# A Helical Minibinder on a Putative Collagen-Binding Domain

The starting design is an 80-residue minibinder that lays two helices against a putative collagen-binding domain-containing protein from *Cohnella ginsengisoli*.

Target sequence: MRHLKALIESRPYLSLAPAQELLASNLTGASYRVAARGDGYAYIYCPSGLYVEADGDVIPASSVEASWYDPRTGARTPAGIRDASGKLRYDAPSSGRGCDWVLTLEWTD

Starting binder sequence: GPLSNLYTLFAFFYAVFKNRFEEIREESDSESAAEELEELKREFKEFIREIIEEFAKENGIPPEEAEEFLREFDRLIDNQ

Co-folded model of the target and the binder:
């Protein structure tokens, strides 16, 4: 919990709202993705890694910067800057039991 | 609105809590796991209380109403 708490507290989190619309698709069961967004950012929790398919058309900007946050260590791994258009696929650095990740998306108007 | 944001915060952190809960349950013998699971529940309840109290203050939610949300969330946490 410590590292994820630090990630959440690094931004204005009291304005977080549901953001499932950012997901072009989702997975089922224990792999279900939960998405939340604030002003100019979003977090997608991935309980066992795998991937996220984001809907770039939902993002209110021309481009989006992505990174993978490791809640086990607090490490961030860049996942690139892309045009915020169409389906954007992001593959987690690792997958399986014990491999949870948070995809972070950031944008500016 | 403000109530939607509150449930969003809880749902996001509840997903993380539940994933950690299952990892502990599968990892340890029954005695060690039970102690770790109760500690995880306590830590998560404290964390959620901090967030909800701050949210209620900032959004003018009466303390009585905030306690109702906390009781509901405690129930969900305890019913793992």
């Amino acid at each position: 919990m410590r590292h994820l708490k630090a990630l959440i507290e690094s931004r204005p989190y009291l304005s977080l709202a549901p953001a499932q619309e950012l997901l072009a698709s989702n997975l089922t069961g224990a792999s279900y993705r939960v998405a939340a967004r604030g002003d100019g950012y979003a977090y997608i929790y991935c309980p066992s890694g795998l991937y996220v398919e984001a809907d770039g058309d939902v993002i209110p900007a021309s481009s989006v910067e992505a990174s993978w946050y490791d809640p086990r260590t607090g490490a961030r791994t860049p996942a690139g800057i892309r045009d915020a258009s169409g389906k954007l696929r992001y593959d987690a650095p690792s997958s399986g039991r014990g491999c949870d990740w948070v995809l972070t998306l950031e944008w500016t108007d | 609105g403000p109530l939607s944001n509150l449930y969003t915060l809880f749902a996001f952190f509840y997903a993380v809590f539940k994933n950690r809960f299952e990892e502990i349950r599968e990892e340890s013998d029954s005695e060690s796991a039970a102690e770790e699971l109760e500690e995880l529940k306590r830590e998560f309840k404290e964390f959620i209380r901090e967030i909800i109290e701050e949210f209620a203050k900032e959004n003018g939610i009466p303390p009585e109403e905030a306690e109702e949300f906390l009781r509901e969330f405690d129930r969900l946490i305890d019913n793992q």

Helix 1 of the binder supplies most of the interface. Its Asn5, Thr8 and Leu9 rest on the target loop running from Tyr13 to Pro18. Its middle, from Phe12 to Asn19, covers the target's strand residues Tyr43 and Tyr45 and the amino-terminal Met1, Leu4 and Ile8. Farther along, binder Arg20 and Glu26 pair with target Asp100 and Arg97. Helix 2 lies alongside, touching target Met1, Lys5, Tyr13 and Leu14.

All structures and effects on binding described here are computed predictions, and none has been measured. Each step compares one mutation with the parent sequence, the best design up to that point.

## The Tyr45 strand and the Leu14 loop

Step 1. The Asn19Thr variant is predicted to bind about as tightly as the parent sequence. Asn19, in helix 1, hydrogen-bonds to target Tyr45 and the backbone of Pro47 and packs against both. Threonine keeps the packing but neither bond, and binder Glu50 now lies near the like-charged target Glu9. The two bonds seem to add little, perhaps because water is an equally good partner. Asn19 stays.

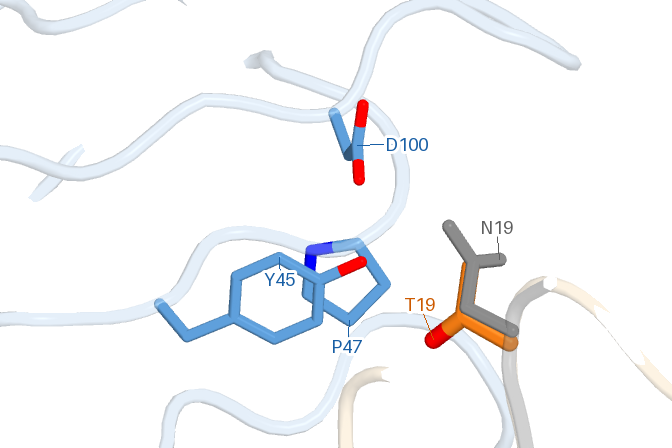
Asn19Thr near target Tyr45, Pro47 and Asp100, with the old side chain in gray, the new one in orange and target residues in blue. Each close-up shows one of several predicted models, with close polar atoms joined by dashes; the text follows the consensus of the predictions, so the two can differ.

Step 2. Predicted binding after Ala15Leu is worse than that of the parent sequence. The methyl group of Ala15 sits against target Tyr45. With leucine the complex cannot be modelled with confidence, so the new contacts are unknown. A plausible inference is that helix 1 passes too close to the strands here to admit a larger group. Alanine is kept.

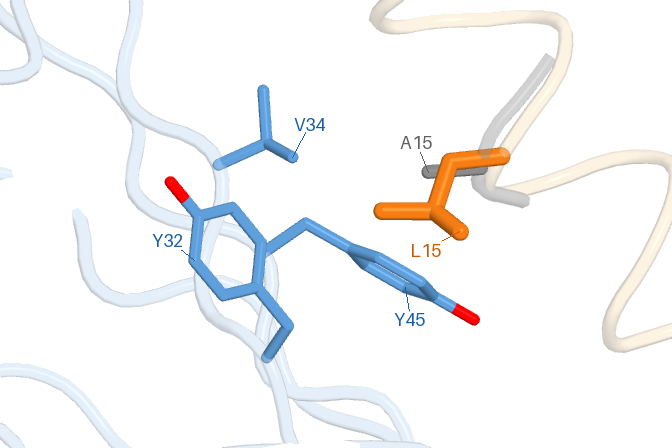
Ala15Leu with target Tyr32, Val34 and Tyr45.

Step 3. Carrying Glu58Arg, the binder is essentially unchanged in predicted binding. Glu58, in helix 2, packs against target Leu14, which arginine only grazes. Helix 1 picks up contacts with target Ile8, Leu16 and Val34, while binder Glu26 stops packing against Arg97. Tolerance of a charge reversal suggests that charge matters little beside this nonpolar partner. The mutation is not adopted.

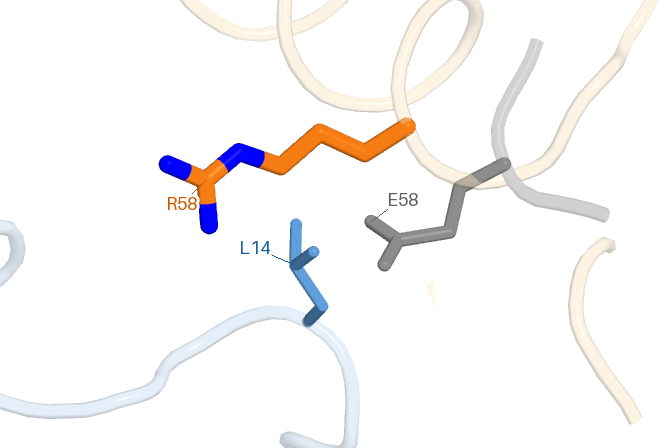
Glu58Arg beside target Leu14.

Step 4. In the Asn5Asp variant, modelled recognition of the target is poorer than in the parent sequence. Asn5, near the start of helix 1, lies on target Leu16, and the variant yields no reliable arrangement of the complex. Aspartate has nearly the same shape but carries a charge and cannot donate a hydrogen bond, and either difference could matter beside an uncharged loop. Asn5 remains.

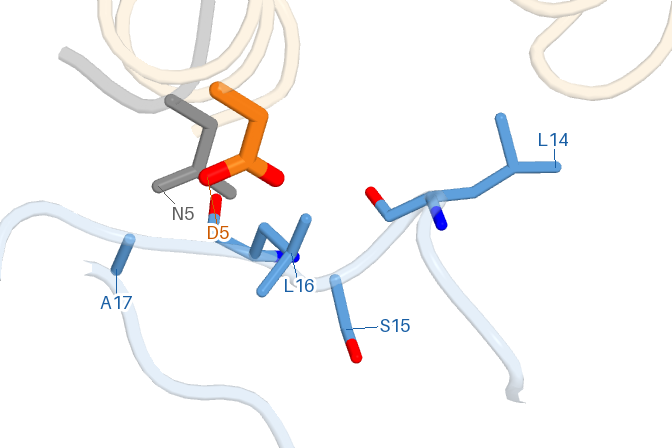
Asn5Asp beside target Leu14, Ser15, Leu16 and Ala17.

Step 5. The prediction for Phe12Tyr places it far below the parent sequence. Phe12 packs against target Tyr43 and Tyr45 in the middle of the interface. No dependable placement emerges for the tyrosine variant, so the cause must be inferred. The added hydroxyl probably meets a snug, largely nonpolar surface with neither room nor a hydrogen-bonding partner for it. Phenylalanine is retained.

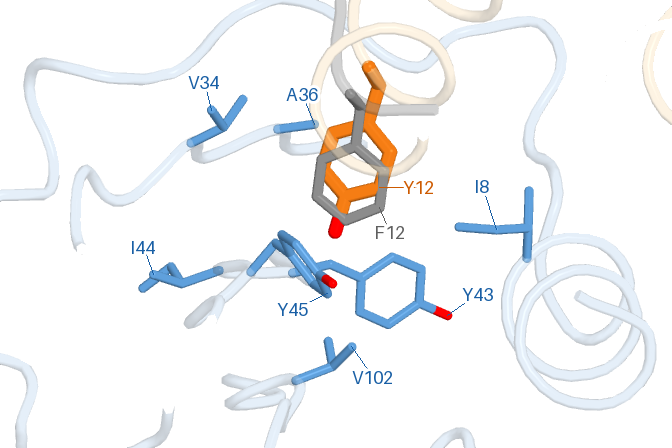
Phe12Tyr among target Ile8, Val34, Ala36, Tyr43, Ile44, Tyr45 and Val102.

## Around the target's amino terminus

Step 6. The Phe44Ile variant is expected to bind less tightly than the parent sequence. Phe44 reaches from helix 2 to target Met1, whose flexible, sulfur-containing side chain is a good partner for aromatic rings. The shorter isoleucine hardly reaches it. Binder Phe17 comes into contact with Met1, but apparently does not compensate. Phe44 stays.

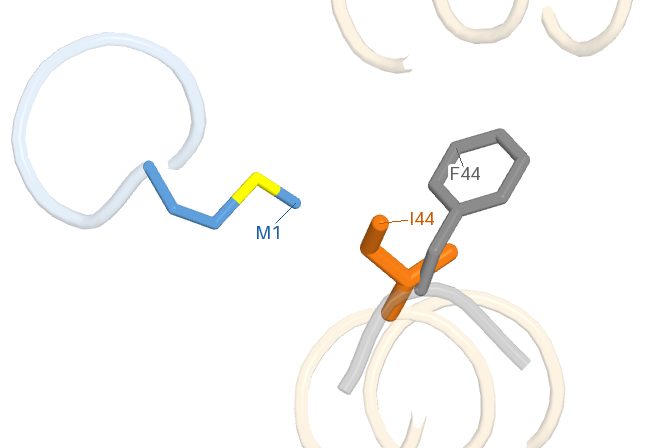
Phe44Ile beside target Met1.

Step 7. Computed binding after Val16Tyr is better than that of the parent sequence. Val16, in helix 1, packs against target Met1, Leu4 and Tyr45. Tyrosine keeps these partners, extends to Pro71 and hydrogen-bonds to the backbone of Met1. Binder Phe12 also gains contact with target Ile8, while the salt bridge from binder Arg20 to Asp100 is lost. The ring likely fills space that valine leaves open, and its hydroxyl finds a partner. This variant becomes the parent sequence.

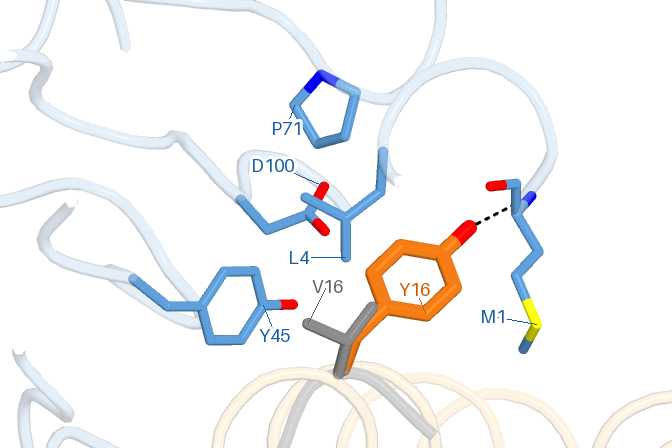
Val16Tyr among target Met1, Leu4, Tyr45, Pro71 and Asp100.

## The Tyr13–Ala17 loop and the strand surface

Step 8. Carrying Asn5Asp, now alongside Tyr16, the binder is impaired in predicted binding. In this parent sequence Asn5 packs against target Ser15 and Leu16, whereas aspartate only brushes Leu16 and Ala17. The agreement with step 4 suggests that the loop prefers a neutral amide, since a carboxylate is costly to strip of water and is repelled by backbone carbonyls. Asparagine is again kept.

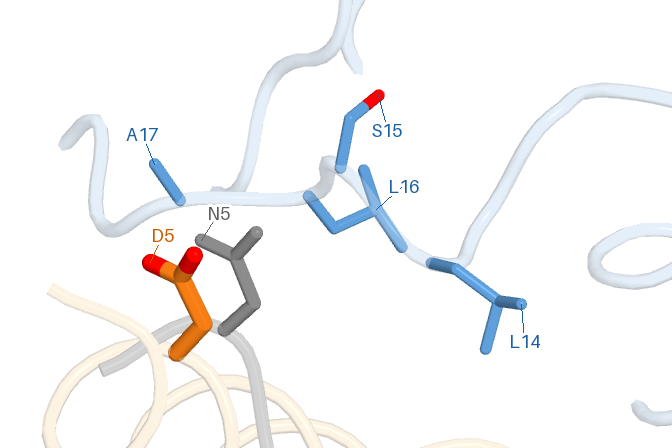
Asn5Asp in the Tyr16 binder, with target Leu14, Ser15, Leu16 and Ala17.

Step 9. In the Glu54Ala variant, predicted recognition of the target is improved over the parent sequence. Glu54, in helix 2, hydrogen-bonds to target Tyr13. Alanine gives up that bond and packs against Leu14 instead. A small nonpolar group may suit the leucine better, and alanine also favors helix formation and removes a negative charge from the neighborhood of target Glu9. Ala54 joins Tyr16 in the parent sequence.

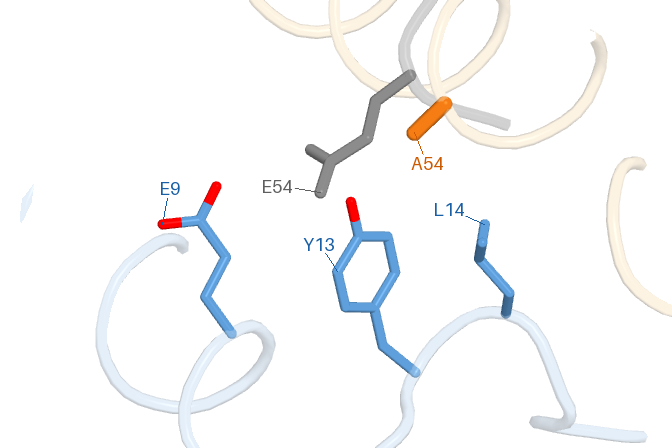
Glu54Ala with target Glu9, Tyr13 and Leu14.

Step 10. Modelling of Ala15Phe puts it below the parent sequence. Ala15 now touches target Val34 and Tyr45, and phenylalanine adds Tyr32. Binder Phe12 gains contact with Ala36, but binder Glu23 loses a hydrogen bond to the backbone of target Gly98. Taken with the leucine result, this suggests that bulk here disturbs the seating of helix 1, even when it brings a new contact. Ala15 remains.

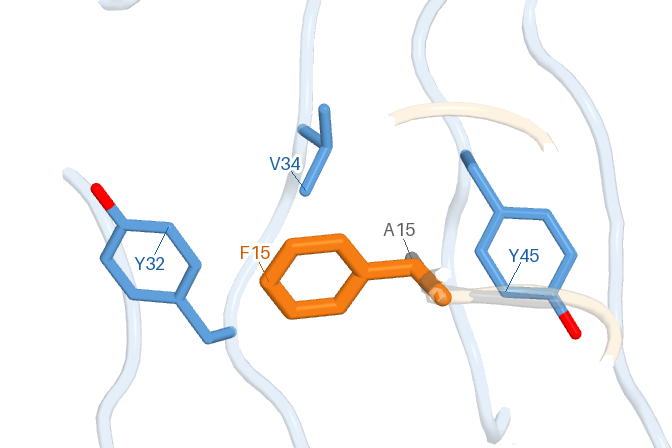
Ala15Phe with target Tyr32, Val34 and Tyr45.

Step 11. The Phe55Tyr variant is predicted to bind less tightly than the parent sequence. Either ring packs from helix 2 against target Leu14, so the local contact does not explain the result. Nearby, binder Asn5 loses its packing on Leu16, and binder Leu9 loses Tyr13 and Leu14. The hydroxyl may shift the start of helix 1 away from the loop. Phe55 is retained.

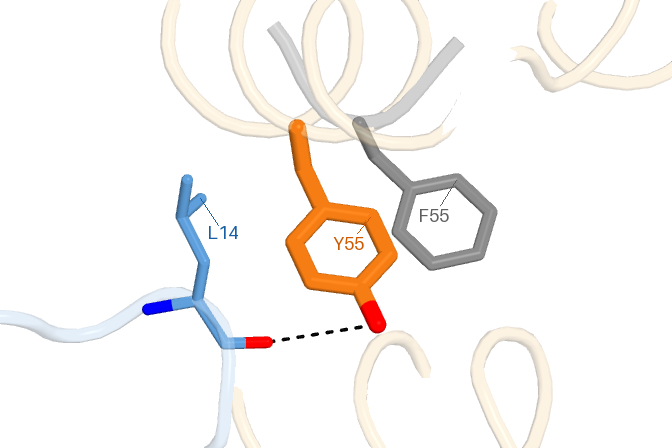
Phe55Tyr beside target Leu14.

## The surface around Leu4

Step 12. Expected binding after the reversion Tyr16Val is worse than that of the parent sequence. Valine touches only target Leu4 and Tyr45, giving up Pro71 and both the packing and the hydrogen bond at Met1. Binder Phe12 also loses Ile8. The Arg20–Asp100 salt bridge returns and binder Ile51 meets target Tyr13, yet these appear to be worth less than the tyrosine, which stays.

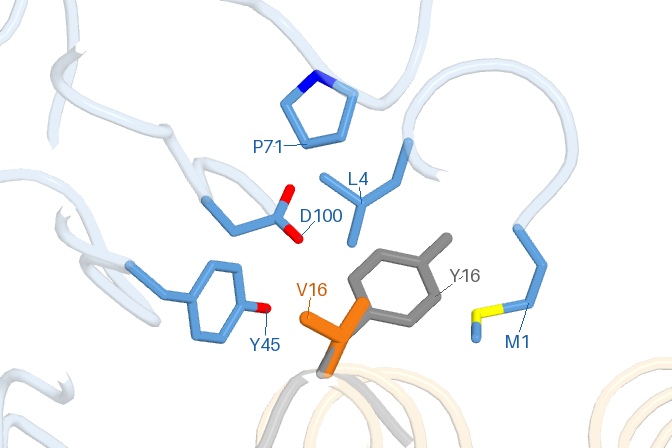
Tyr16Val among target Met1, Leu4, Tyr45, Pro71 and Asp100.

Step 13. Carrying Tyr16Lys, the binder is severely impaired in predicted binding. Lysine packs against the same target residues as tyrosine and forms a salt bridge with Asp100, but lacks the hydrogen bond to Met1. Binder Phe12 gains Leu4 and Ala36, while binder Asn5 and Leu9 lose loop contacts and Glu50 loses a salt bridge to target Lys5. A flexible, charged chain is probably a poor fit for this mostly nonpolar site, even with an acid in reach. Tyr16 is kept.

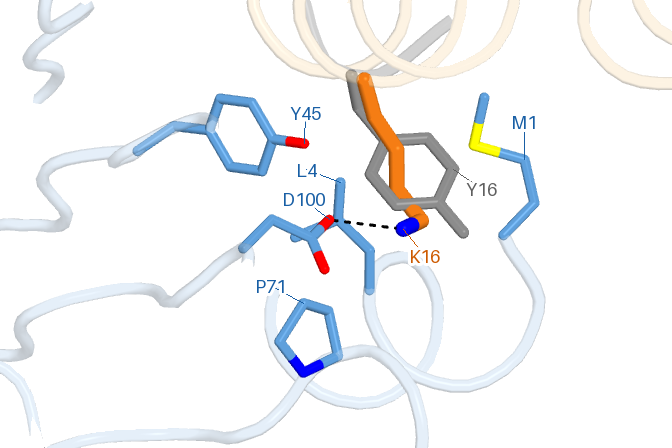
Tyr16Lys among target Met1, Leu4, Tyr45, Pro71 and Asp100.

Step 14. In the Phe13Thr variant, computed recognition of the target is greatly improved over the parent sequence. Phe13 packs against Leu4, Lys5 and Ile8 of the target helix, whereas threonine makes only glancing contact with Met1, Leu4 and Ile8. Binder Asn5 gains hydrogen bonds to the backbone of Ser15 and Leu16. Binder Leu9 exchanges Leu14 and Leu16 for Ile8, which Phe12 releases.

Threonine's own contacts do not account for the gain. One reading is that the large ring props helix 1 away from the target, and that removing it lets the neighbors settle. Thr13 enters the parent sequence.

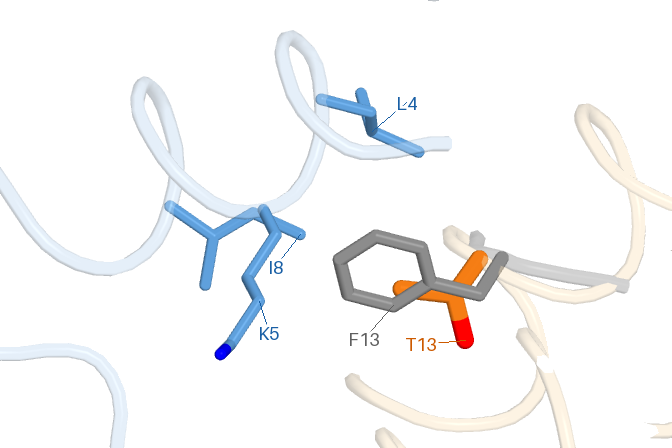
Phe13Thr with target Leu4, Lys5 and Ile8.

## Helix 1 and the adjoining loop

Step 15. The prediction for Asp29Ser sets it about level with the parent sequence. Position 29 lies in a binder loop, and neither residue makes lasting contact with the target. Both are small, polar and at home in loops, which fits the neutral result. Asp29 stays.

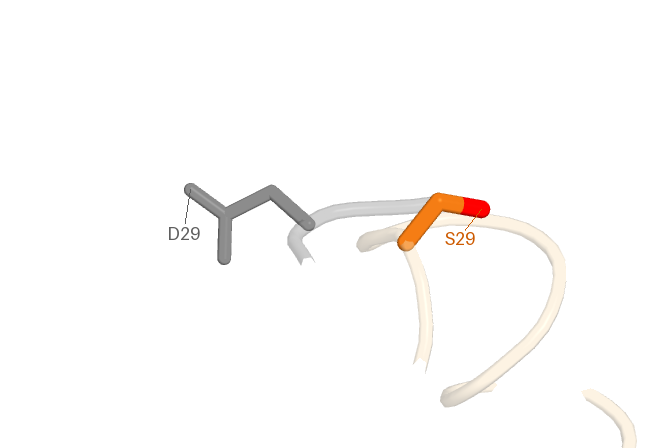
Asp29Ser, with no target residue close enough to be drawn.

Step 16. The Glu22Arg variant is expected to bind about as tightly as the parent sequence. Although position 22 belongs to helix 1, neither side chain steadily engages the target, so the reversed charge presumably faces solvent. Glu22 is retained.

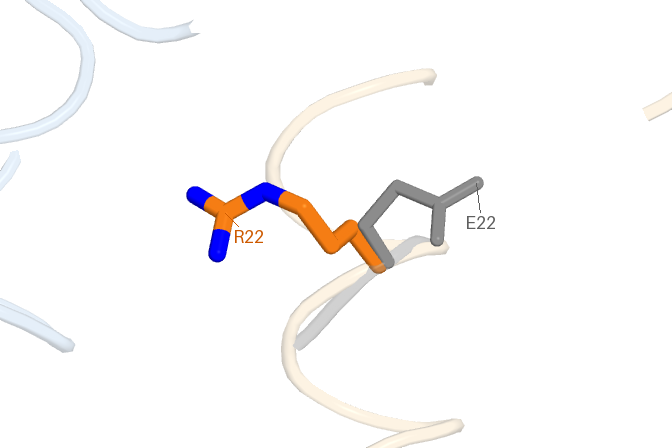
Glu22Arg, with no target residue near enough to be drawn.

## What the target asks of a binder

The best design carries Phe13Thr, Val16Tyr and Glu54Ala. Its interface is modelled with confidence, and it is predicted to bind far better than the starting design.

Final binder sequence: GPLSNLYTLFAFTYAYFKNRFEEIREESDSESAAEELEELKREFKEFIREIIEAFAKENGIPPEEAEEFLREFDRLIDNQ

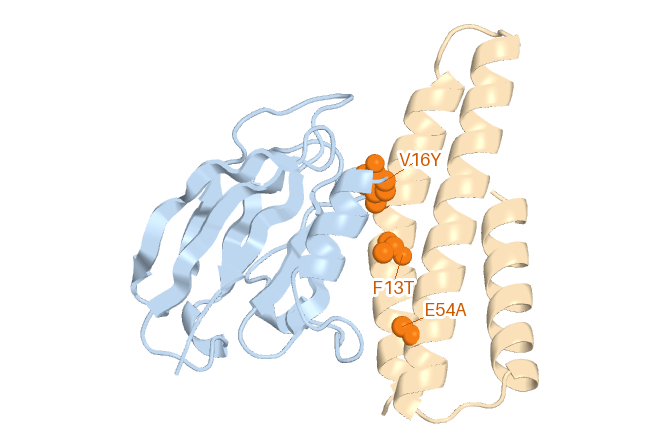
The final complex, with the target in pale blue, the binder in pale orange and the side chains that differ from the start as orange spheres.

The predictions favor a closely seated helix 1 with two aromatic anchors. Phe12 covers the target's strands at Val34, Ala36 and Tyr43 through Tyr45, and Tyr16 spans Met1, Leu4, Tyr45 and Pro71 while bonding to the Met1 backbone. Between them they favor small side chains, threonine at 13 and alanine at 15. A neutral Asn5 bonds to the backbone of target Ser15 and Leu16, supported by packing from binder Thr8 and Leu9.

On helix 2, they favor Phe44 against target Met1, alanine at 54 against Leu14, and phenylalanine at 55. The substitutions tried at binder positions 19, 22, 29 and 58 make little predicted difference.

They disfavor bulk at 13 and 15, an added hydroxyl at 12 or 55, a shorter side chain at 44, valine at 16, and the charges tried at 5, 16 and 54. In these models, close fit to the nonpolar surface and hydrogen bonds to the target's backbone appear to matter more than a salt bridge to Asp100.